Sequence changes in a minibinder against the ribonuclease P protein component

Target, the ribonuclease P protein component from Bacteroidota: MQKAERLSSKKEIALLFKAGQNFFIAPLQVIYLHNQNLSENLLQAAFTVSKRKMPLAVNRNRIKRLMREAYRLNNSELKALLLEKKIPLSVVFIYTGNNLTTFNEIENKFKLVLKRLHATFSSDK

Starting minibinder, 66 residues: MTEKERYEKEQEIFNAVINLMMAHFRENGVNEKSIKEFEEIFEPIAKFVKKKYGIDISVKDYVDLL

Predicted starting complex, target first:
């Protein structure tokens, strides 16, 4: 994932939690914000895994890699829409599961999540 | 409870908790104090939700990035 597509600023992440919208498609909690501060980077994403539920860093890093891969492979339609409409979006994807998962399982959930985000911003409302 | 019913209940509960947390952060900002305040208030609710529905949720699951 390109550096410009990474949401890494603590200030911007805090803004997501303060002012964003959210939905949950288990095991993924999604928080997103139409973020005017991103005017040149139309889609930025961060990925996290609960330390409480997944205490071993190796397992958290494995889940994060699976999430980033699923996102990278399935985000092209959302990116194109956001570019067309000039909507800067920041998103946090939070894995709330207690256990490791397979790529196929997490990818299927990311397809649902990204389709929902696409539908949200397609409506112009 | 069927798997579908449990899935739908889990979605409802996660949505409700995150909405409450975000409303708290909108009013109080996002900082160590406001996070701790919400954790303390929510802890009895989290225990109830886990006991009643088997759903394990905590503010810590969301604020690790902060």
């Amino acid at each position: 994932m390109q550096k410009a597509e990474r949401l890494s600023s603590k200030k911007e992440i805090a803004l997501l939690f303060k002012a964003g919208q959210n939905f949950f498609i288990a095991p993924l909690q999604v928080i997103y914000l139409h973020n005017q501060n991103l005017s040149e980077n139309l889609l930025q994403a961060a990925f996290t895994v609960s330390k409480r539920k997944m205490p071993l860093a190796v397992n958290r890093n494995r889940i994060k890699r699976l999430m980033r891969e699923a996102y990278r492979l399935n985000n092209s339609e959302l990116k194109a829409l956001l570019l067309e409409k000039k909507i800067p979006l920041s998103v946090v994807f939070i894995y709330t599961g207690n256990n490791l998962t397979t790529f196929n399982e997490i990818e299927n959930k990311f397809k649902l999540v990204l389709k929902r985000l696409h539908a949200t911003f397609s409506s112009d409302k | 409870m069927t798997e579908k019913e449990r899935y739908e209940k889990e979605q409802e509960i996660f949505n409700a908790v995150i909405n409450l947390m975000m409303a708290h952060f909108r009013e109080n900002g996002v900082n160590e104090k406001s996070i701790k305040e919400f954790e303390e208030i929510f802890e009895p609710i989290a225990k109830f939700v886990k006991k009643k529905y088997g759903i394990d949720i905590s503010v810590k699951d969301y604020v690790d990035l902060l």

The site spans a strand surface of the target (Asn22, Phe24, Gln29, Ile31, Thr48, Ile94), an adjoining helix (Ile13, Ala14, Phe17) and a basic loop (Ser50 to Lys53). Binder helix 1 lies across the strands and reaches target Phe17, while helix 3 runs from the basic loop toward the target helix. All structures and binding effects described here are inferred by computation, not measured. Each candidate changes the running best binder, initially the starting design, and is compared with it.

1. F25Y in helix 1 with L65H in helix 3 ranks worse. Binder Phe25 rests against target Phe17, which Tyr25 only grazes. His65 keeps target Thr48 and reaches Phe17, but gives up the leucine's contacts with Ile13 and Val92. Both changes add polarity beside nonpolar surface, which may explain the decline.

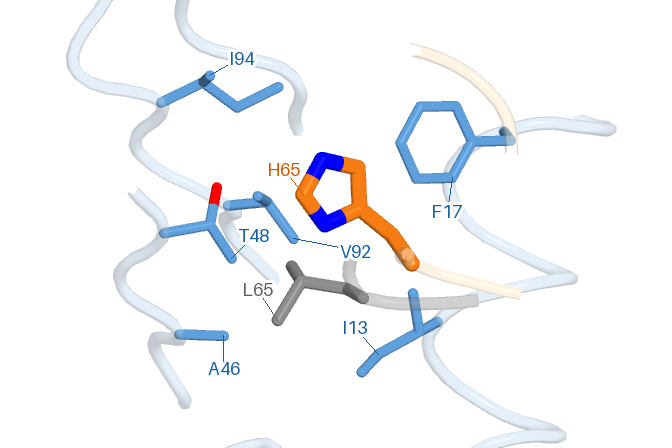
L65H among target residues including Ile13, Phe17 and Thr48, with the old side chain gray, the new one orange and target residues blue. Only one of the repeated predictions is pictured each time, with dashes for its possible hydrogen bonds; a bond that most other predictions lack is treated as absent in the text.

2. With E10W in helix 1 and L66W at the C-terminus, predicted affinity decreases. Binder position 10 moves from target Phe24 to Lys53 and Thr96, and neighboring binder residues also lose contact with Phe24. Binder Trp66 retains target Ile13 and Phe17 but not Ala14. The added bulk may displace helix 1, though neither change is isolated.

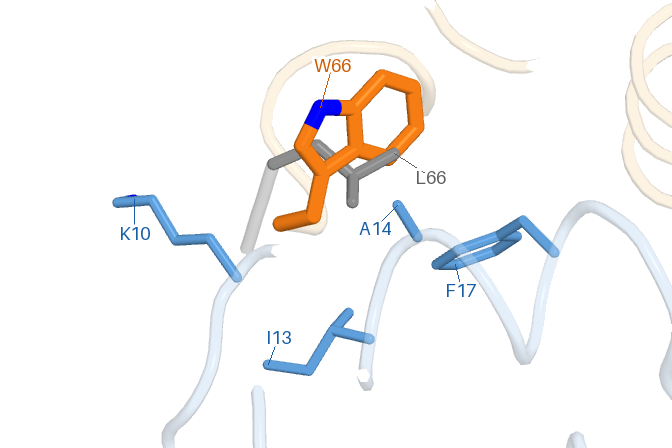
L66W with target Lys10, Ile13, Ala14 and Phe17.

3. N19S, in helix 1, ranks about the same. Serine, like asparagine, hydrogen-bonds to target Asn22, so a shorter polar side chain appears sufficient. The change is not carried forward.

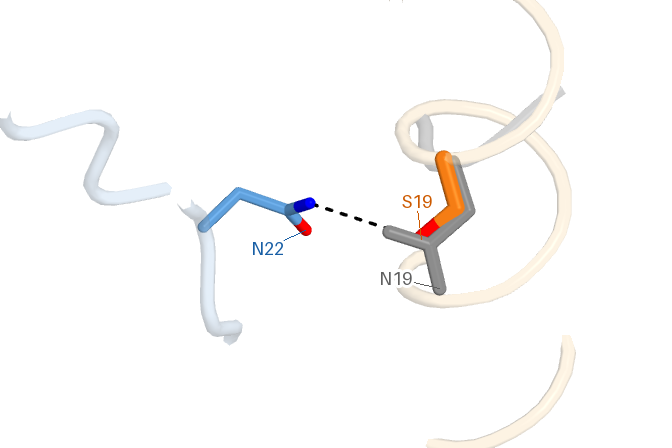
N19S beside target Asn22.

4. I57V, in the loop before helix 3, leaves predicted affinity essentially unchanged and is not retained. Either side chain only brushes target Arg52, so removing a methyl group probably alters little at the interface.

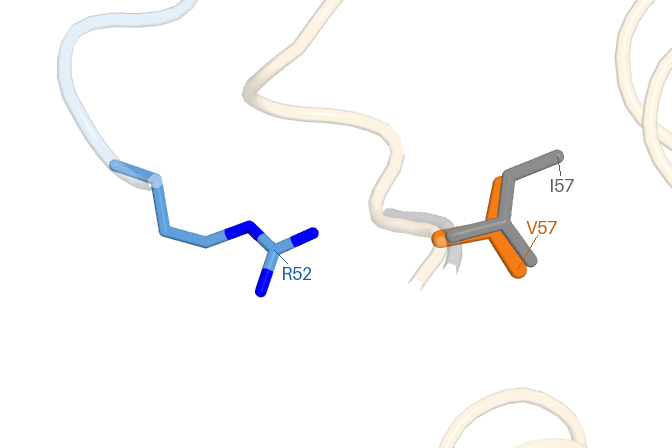
I57V beside target Arg52.

5. Pairing I57Y with D61Q in helix 3 is disfavored by the calculation. Binder position 57 remains peripheral. Gln61 preserves the hydrogen bond to target Ser50 and touches Ile94, but cannot replace the aspartate's salt bridge to Arg52. The missing charge is a plausible cause, although helix 1 also loses hydrogen bonds to the backbone of target Phe24.

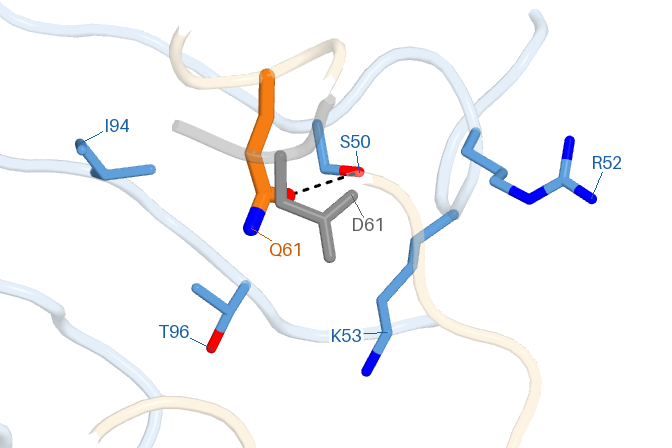
D61Q with target Ser50, Arg52, Lys53, Ile94 and Thr96.

6. E10Q ranks level with the running best, which stays in place. Glutamine lies against target Phe24 as glutamate does. The two are similar in shape, suggesting that this contact does not need a negative charge.

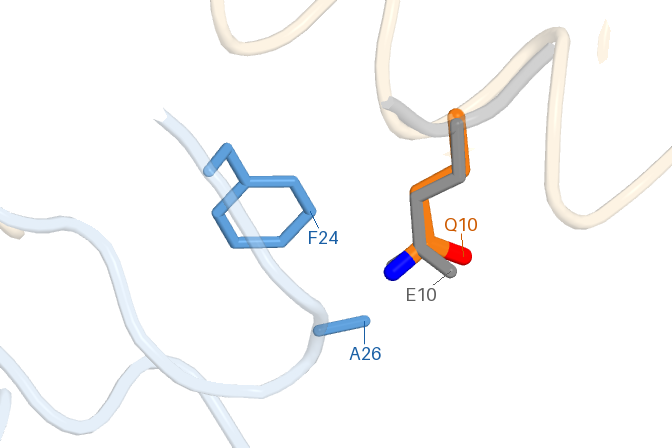
E10Q near target Phe24 and Ala26.

7. E10F ranks far worse. The original glutamate contacts target Phe24, but the calculation finds no reliable placement for the changed binder, so its contacts cannot explain the result. Offering an aromatic ring to an aromatic neighbor does not ensure a better fit.

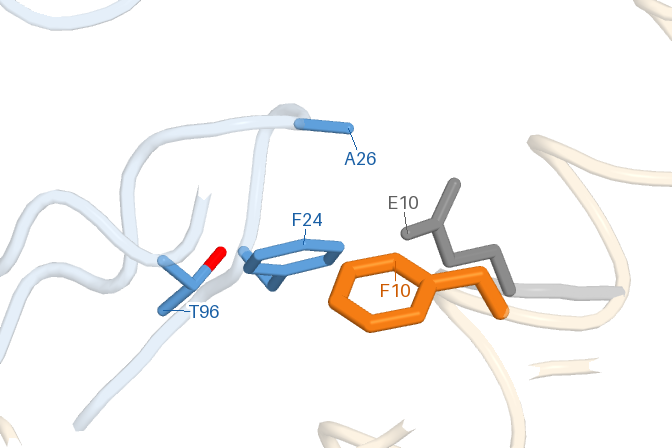
E10F laid onto the earlier design's pose, with target Phe24, Ala26 and Thr96.

8. For L65P with L66A, predicted affinity decreases sharply. The binder's terminal leucines cover target Ile13, Ala14, Phe17, Thr48 and Val92, whereas the candidate has no dependable bound arrangement. Shrinking both side chains at once may leave too little nonpolar surface for this patch.

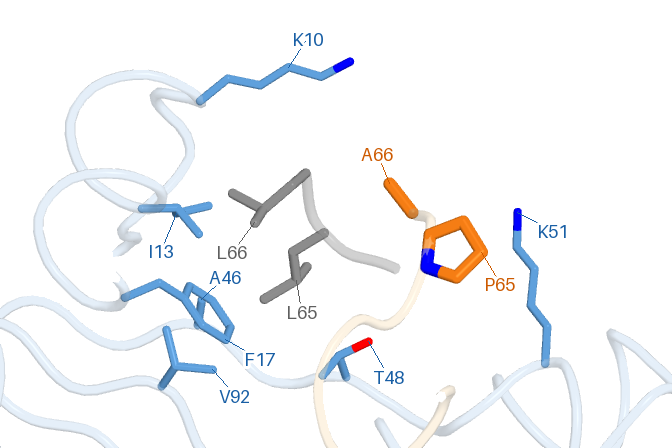
L65P and L66A laid onto the earlier design's pose, near target Ile13, Phe17, Thr48 and Val92.

9. F14R with I18M, both in helix 1, ranks better and becomes the running best. Binder Met18 meets target Asn22, Gln29 and Ile31, as isoleucine does. Binder Arg14 keeps target Phe24, loses Thr96 and brings a positive charge close to Lys53. These contacts do not explain the gain. Flexible methionine may fit the strand surface better, but its effect is not isolated.

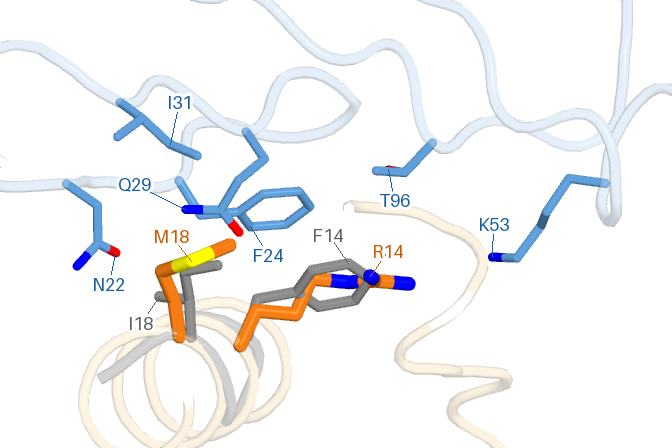
F14R and I18M with target Asn22, Phe24, Gln29, Ile31, Lys53 and Thr96.

10. D61N with D64A, both in helix 3, ranks far lower. In the running best, Asp61 engages target Ser50 and Arg52, and binder Asp64 hydrogen-bonds to the backbone of target Lys51. The candidate cannot be placed with confidence. Removing both carboxylates probably sacrifices charge complementarity with the basic loop.

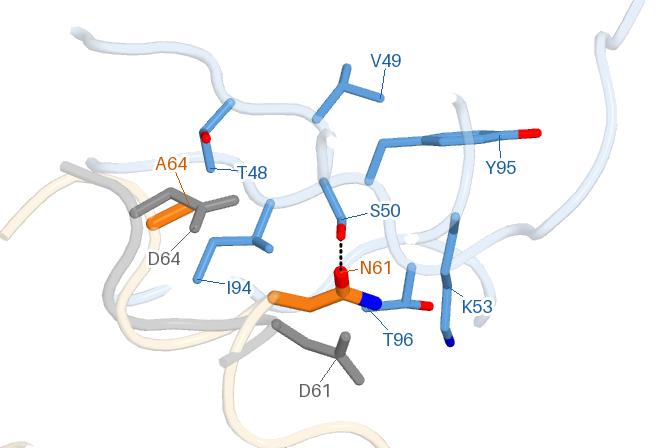
D61N and D64A near target Thr48, Ser50, Lys53 and Ile94.

11. The calculation strongly disfavors M22F in helix 1 with Y62D in helix 3. Binder Met22 lies against target Phe17, Gly20 and Asn22, and binder Tyr62 against target Gln29 and Ile94. No trustworthy complex emerges after the changes. A rigid ring may crowd the first site, or a carboxylate may be costly to bury at the second.

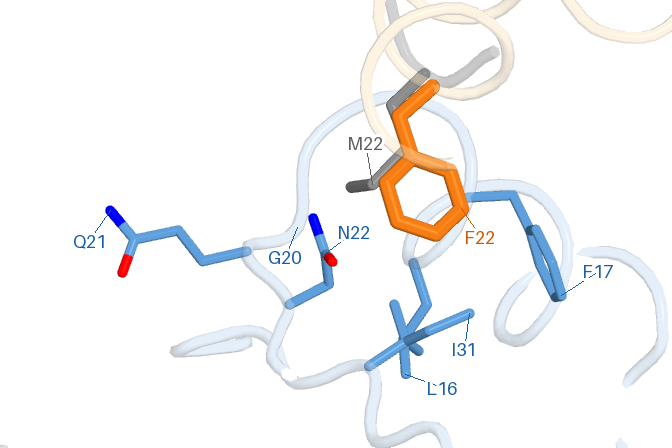
M22F laid onto the earlier design's pose, near target Phe17, Gly20, Asn22 and Ile31.

12. D56W, in the loop before helix 3, together with Y62T ranks far worse. The first change removes the carboxylate that pairs with target Arg52, and the second removes the ring covering target Gln29 and Ile94. Either loss could matter, and the new binding geometry is too uncertain to distinguish them.

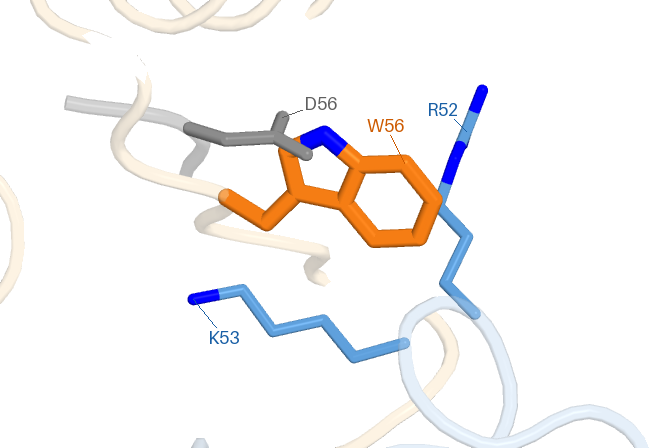
D56W beside target Arg52 and Lys53.

13. L66M ranks lower. The terminal leucine touches target Ile13, Ala14 and Phe17, while methionine retains only Phe17. Binder Asp61 also slips away from target Lys53. Since leucine and methionine are both nonpolar, a compact, branched shape may suit this face of the target helix better.

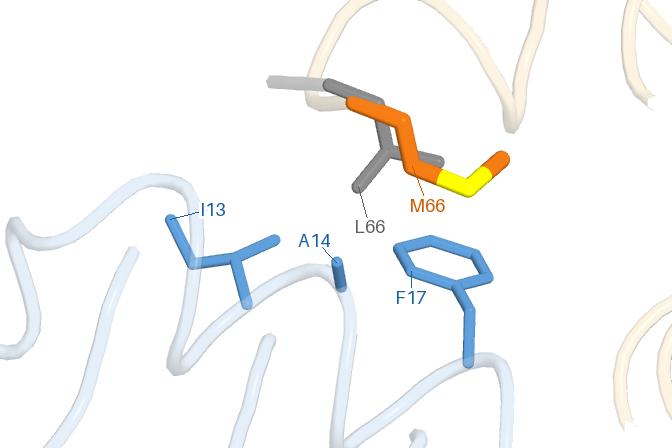
L66M with target Ile13, Ala14 and Phe17.

14. Y62G with D64R brings a large decrease in predicted affinity. Glycine removes the side chain that meets target Gln29 and Ile94 and may loosen helix 3. Arginine replaces a hydrogen-bond acceptor for the target Lys51 backbone with a positive charge beside the basic loop. Both are plausible costs, but there is no reliable complex in which to check them.

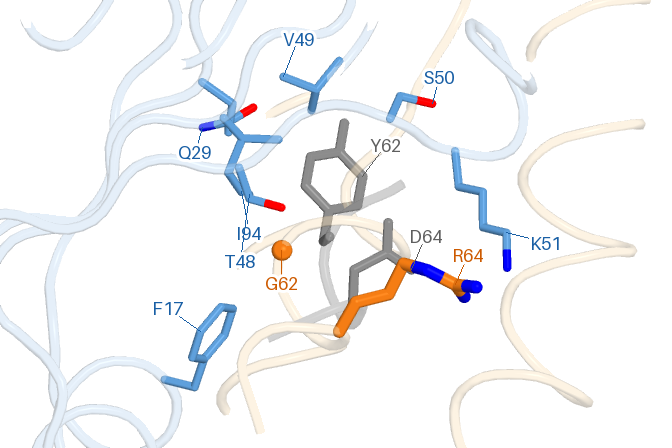
Y62G and D64R near target Gln29, Ser50, Lys51 and Ile94.

15. D56W with L65D is strongly disfavored, and the binder's placement is unresolved. The partner for target Arg52 at binder position 56 is again removed. In addition, a charge replaces the leucine that covers target Ile13, Thr48 and Val92, probably a poor match for that largely nonpolar surface.

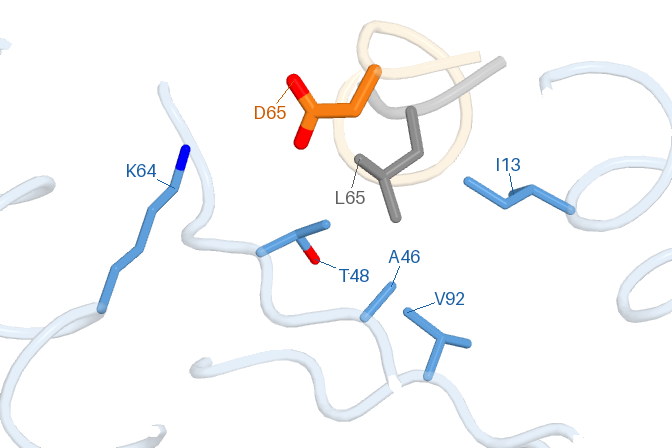
L65D near target Ile13, Ala46, Thr48, Lys64 and Val92.

16. With N15P in helix 1 and K60Q in helix 3, predicted affinity increases, and both changes enter the running best. Binder position 15 trades a hydrogen bond to the backbone of target Phe24 for packing against that residue. Binder Lys60 has no persistent contact, and Gln60 only skims target Arg52. Proline usually strains a helix, but its nonpolar contact, or reduced positive charge near the basic loop, may outweigh that cost.

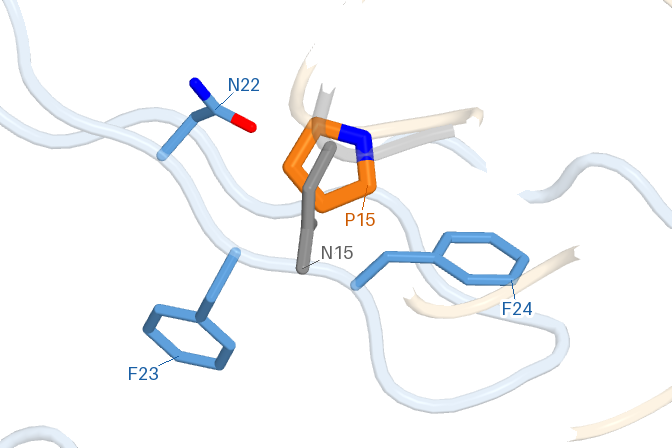
N15P with target Asn22, Phe23 and Phe24.

17. P15A with L65P ranks about the same and is not adopted. Binder Ala15 makes a backbone hydrogen bond to target Asn22 in place of the packing on Phe24. Binder Pro65 keeps target Thr48 and exchanges Lys10, Ile13 and Val92 for Phe17 and Ile94. Proline may be tolerable so near the chain end when binder Leu66 remains, unlike in candidate 8, although the two designs also differ elsewhere.

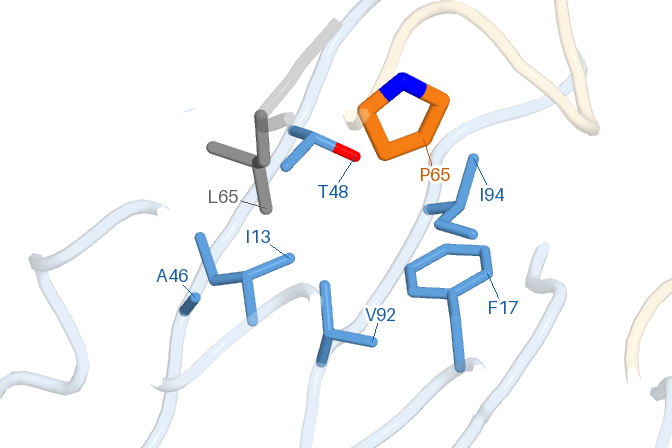
L65P among target Ile13, Phe17, Thr48, Val92 and Ile94.

18. R14F, restoring the original residue, ranks higher and becomes the running best. Arginine touches target Phe24 and sits near the like charge of Lys53, whereas phenylalanine settles against target Gln29, Ile94 and Thr96. Binder Gln11 also gains hydrogen bonds to target Thr96. Relief of repulsion and better packing probably contribute. This suggests that candidate 9 improves despite its arginine.

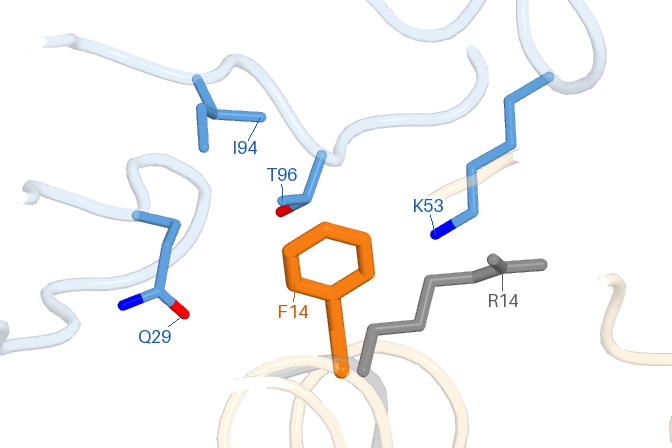
R14F with the old binder laid onto the new pose, beside target Gln29, Lys53, Ile94 and Thr96.

19. M22L with L66I makes no appreciable difference to the ranking, and the running best stands. Binder Leu22 keeps target Phe17, Asn22 and Ile31 but loses Gly20. By this stage binder Leu66 contacts only target Phe17, as does Ile66. Aliphatic side chains of similar size appear to serve equally in this pair.

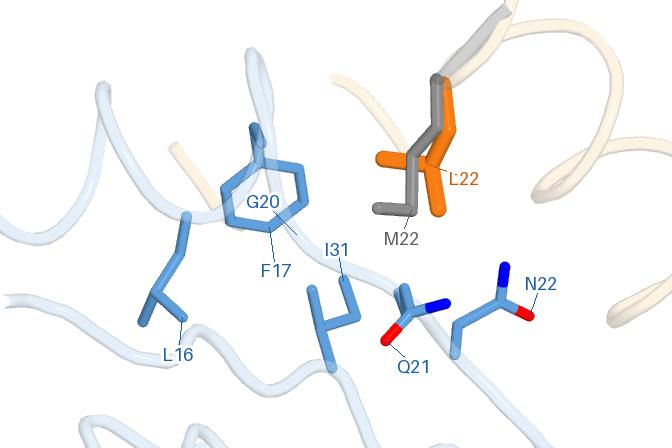
M22L near target Phe17, Gly20, Asn22 and Ile31.

The overall best is candidate 18, which carries N15P, I18M and K60Q. It ranks far better than the starting design, and its interface is predicted with confidence.

Final sequence: MTEKERYEKEQEIFPAVMNLMMAHFRENGVNEKSIKEFEEIFEPIAKFVKKKYGIDISVQDYVDLL

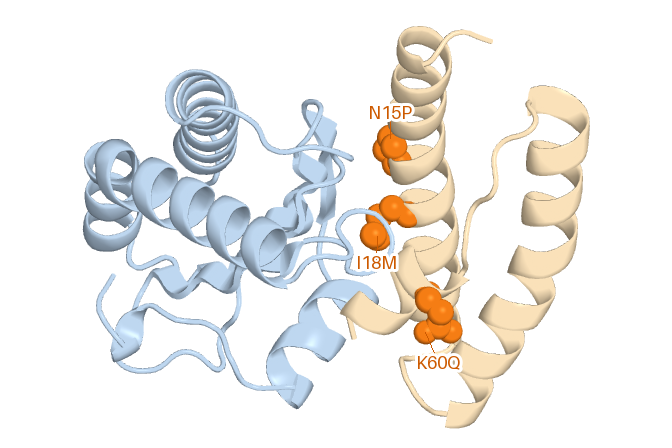
The final complex, with the target pale blue, the binder pale orange and side chains that differ from the start as orange spheres.

The predictions favor a binder with a broad nonpolar face on helix 1. Binder Phe14 covers target Gln29, Ile94 and Thr96, and binder Pro15 meets target Phe24. Binder Met18 and Met22 span target Phe17 and Ile31, and binder Met21, Phe25, Leu65 and Leu66 also gather around Phe17. An aromatic ring suits position 14, and medium-sized aliphatic side chains suit positions 18, 22, 65 and 66. Each retained change arrives in a pair, so none has an established individual benefit.

Around this face, the calculation favors polar partners: binder Gln11 for target Thr96, asparagine or serine at binder position 19 for target Asn22, and binder Asp61 for target Ser50 and Arg52. Binder Asp56, Tyr62 and Asp64 are not among the final contacts, yet every candidate that changes them ranks far lower, always with a second change, so keeping them is the cautious choice. The predictions most directly disfavor phenylalanine at binder position 10, arginine at 14 and methionine at 66. Paired changes also argue against removing negative charge beside the basic loop, placing polar side chains at position 65, or shrinking both terminal leucines together.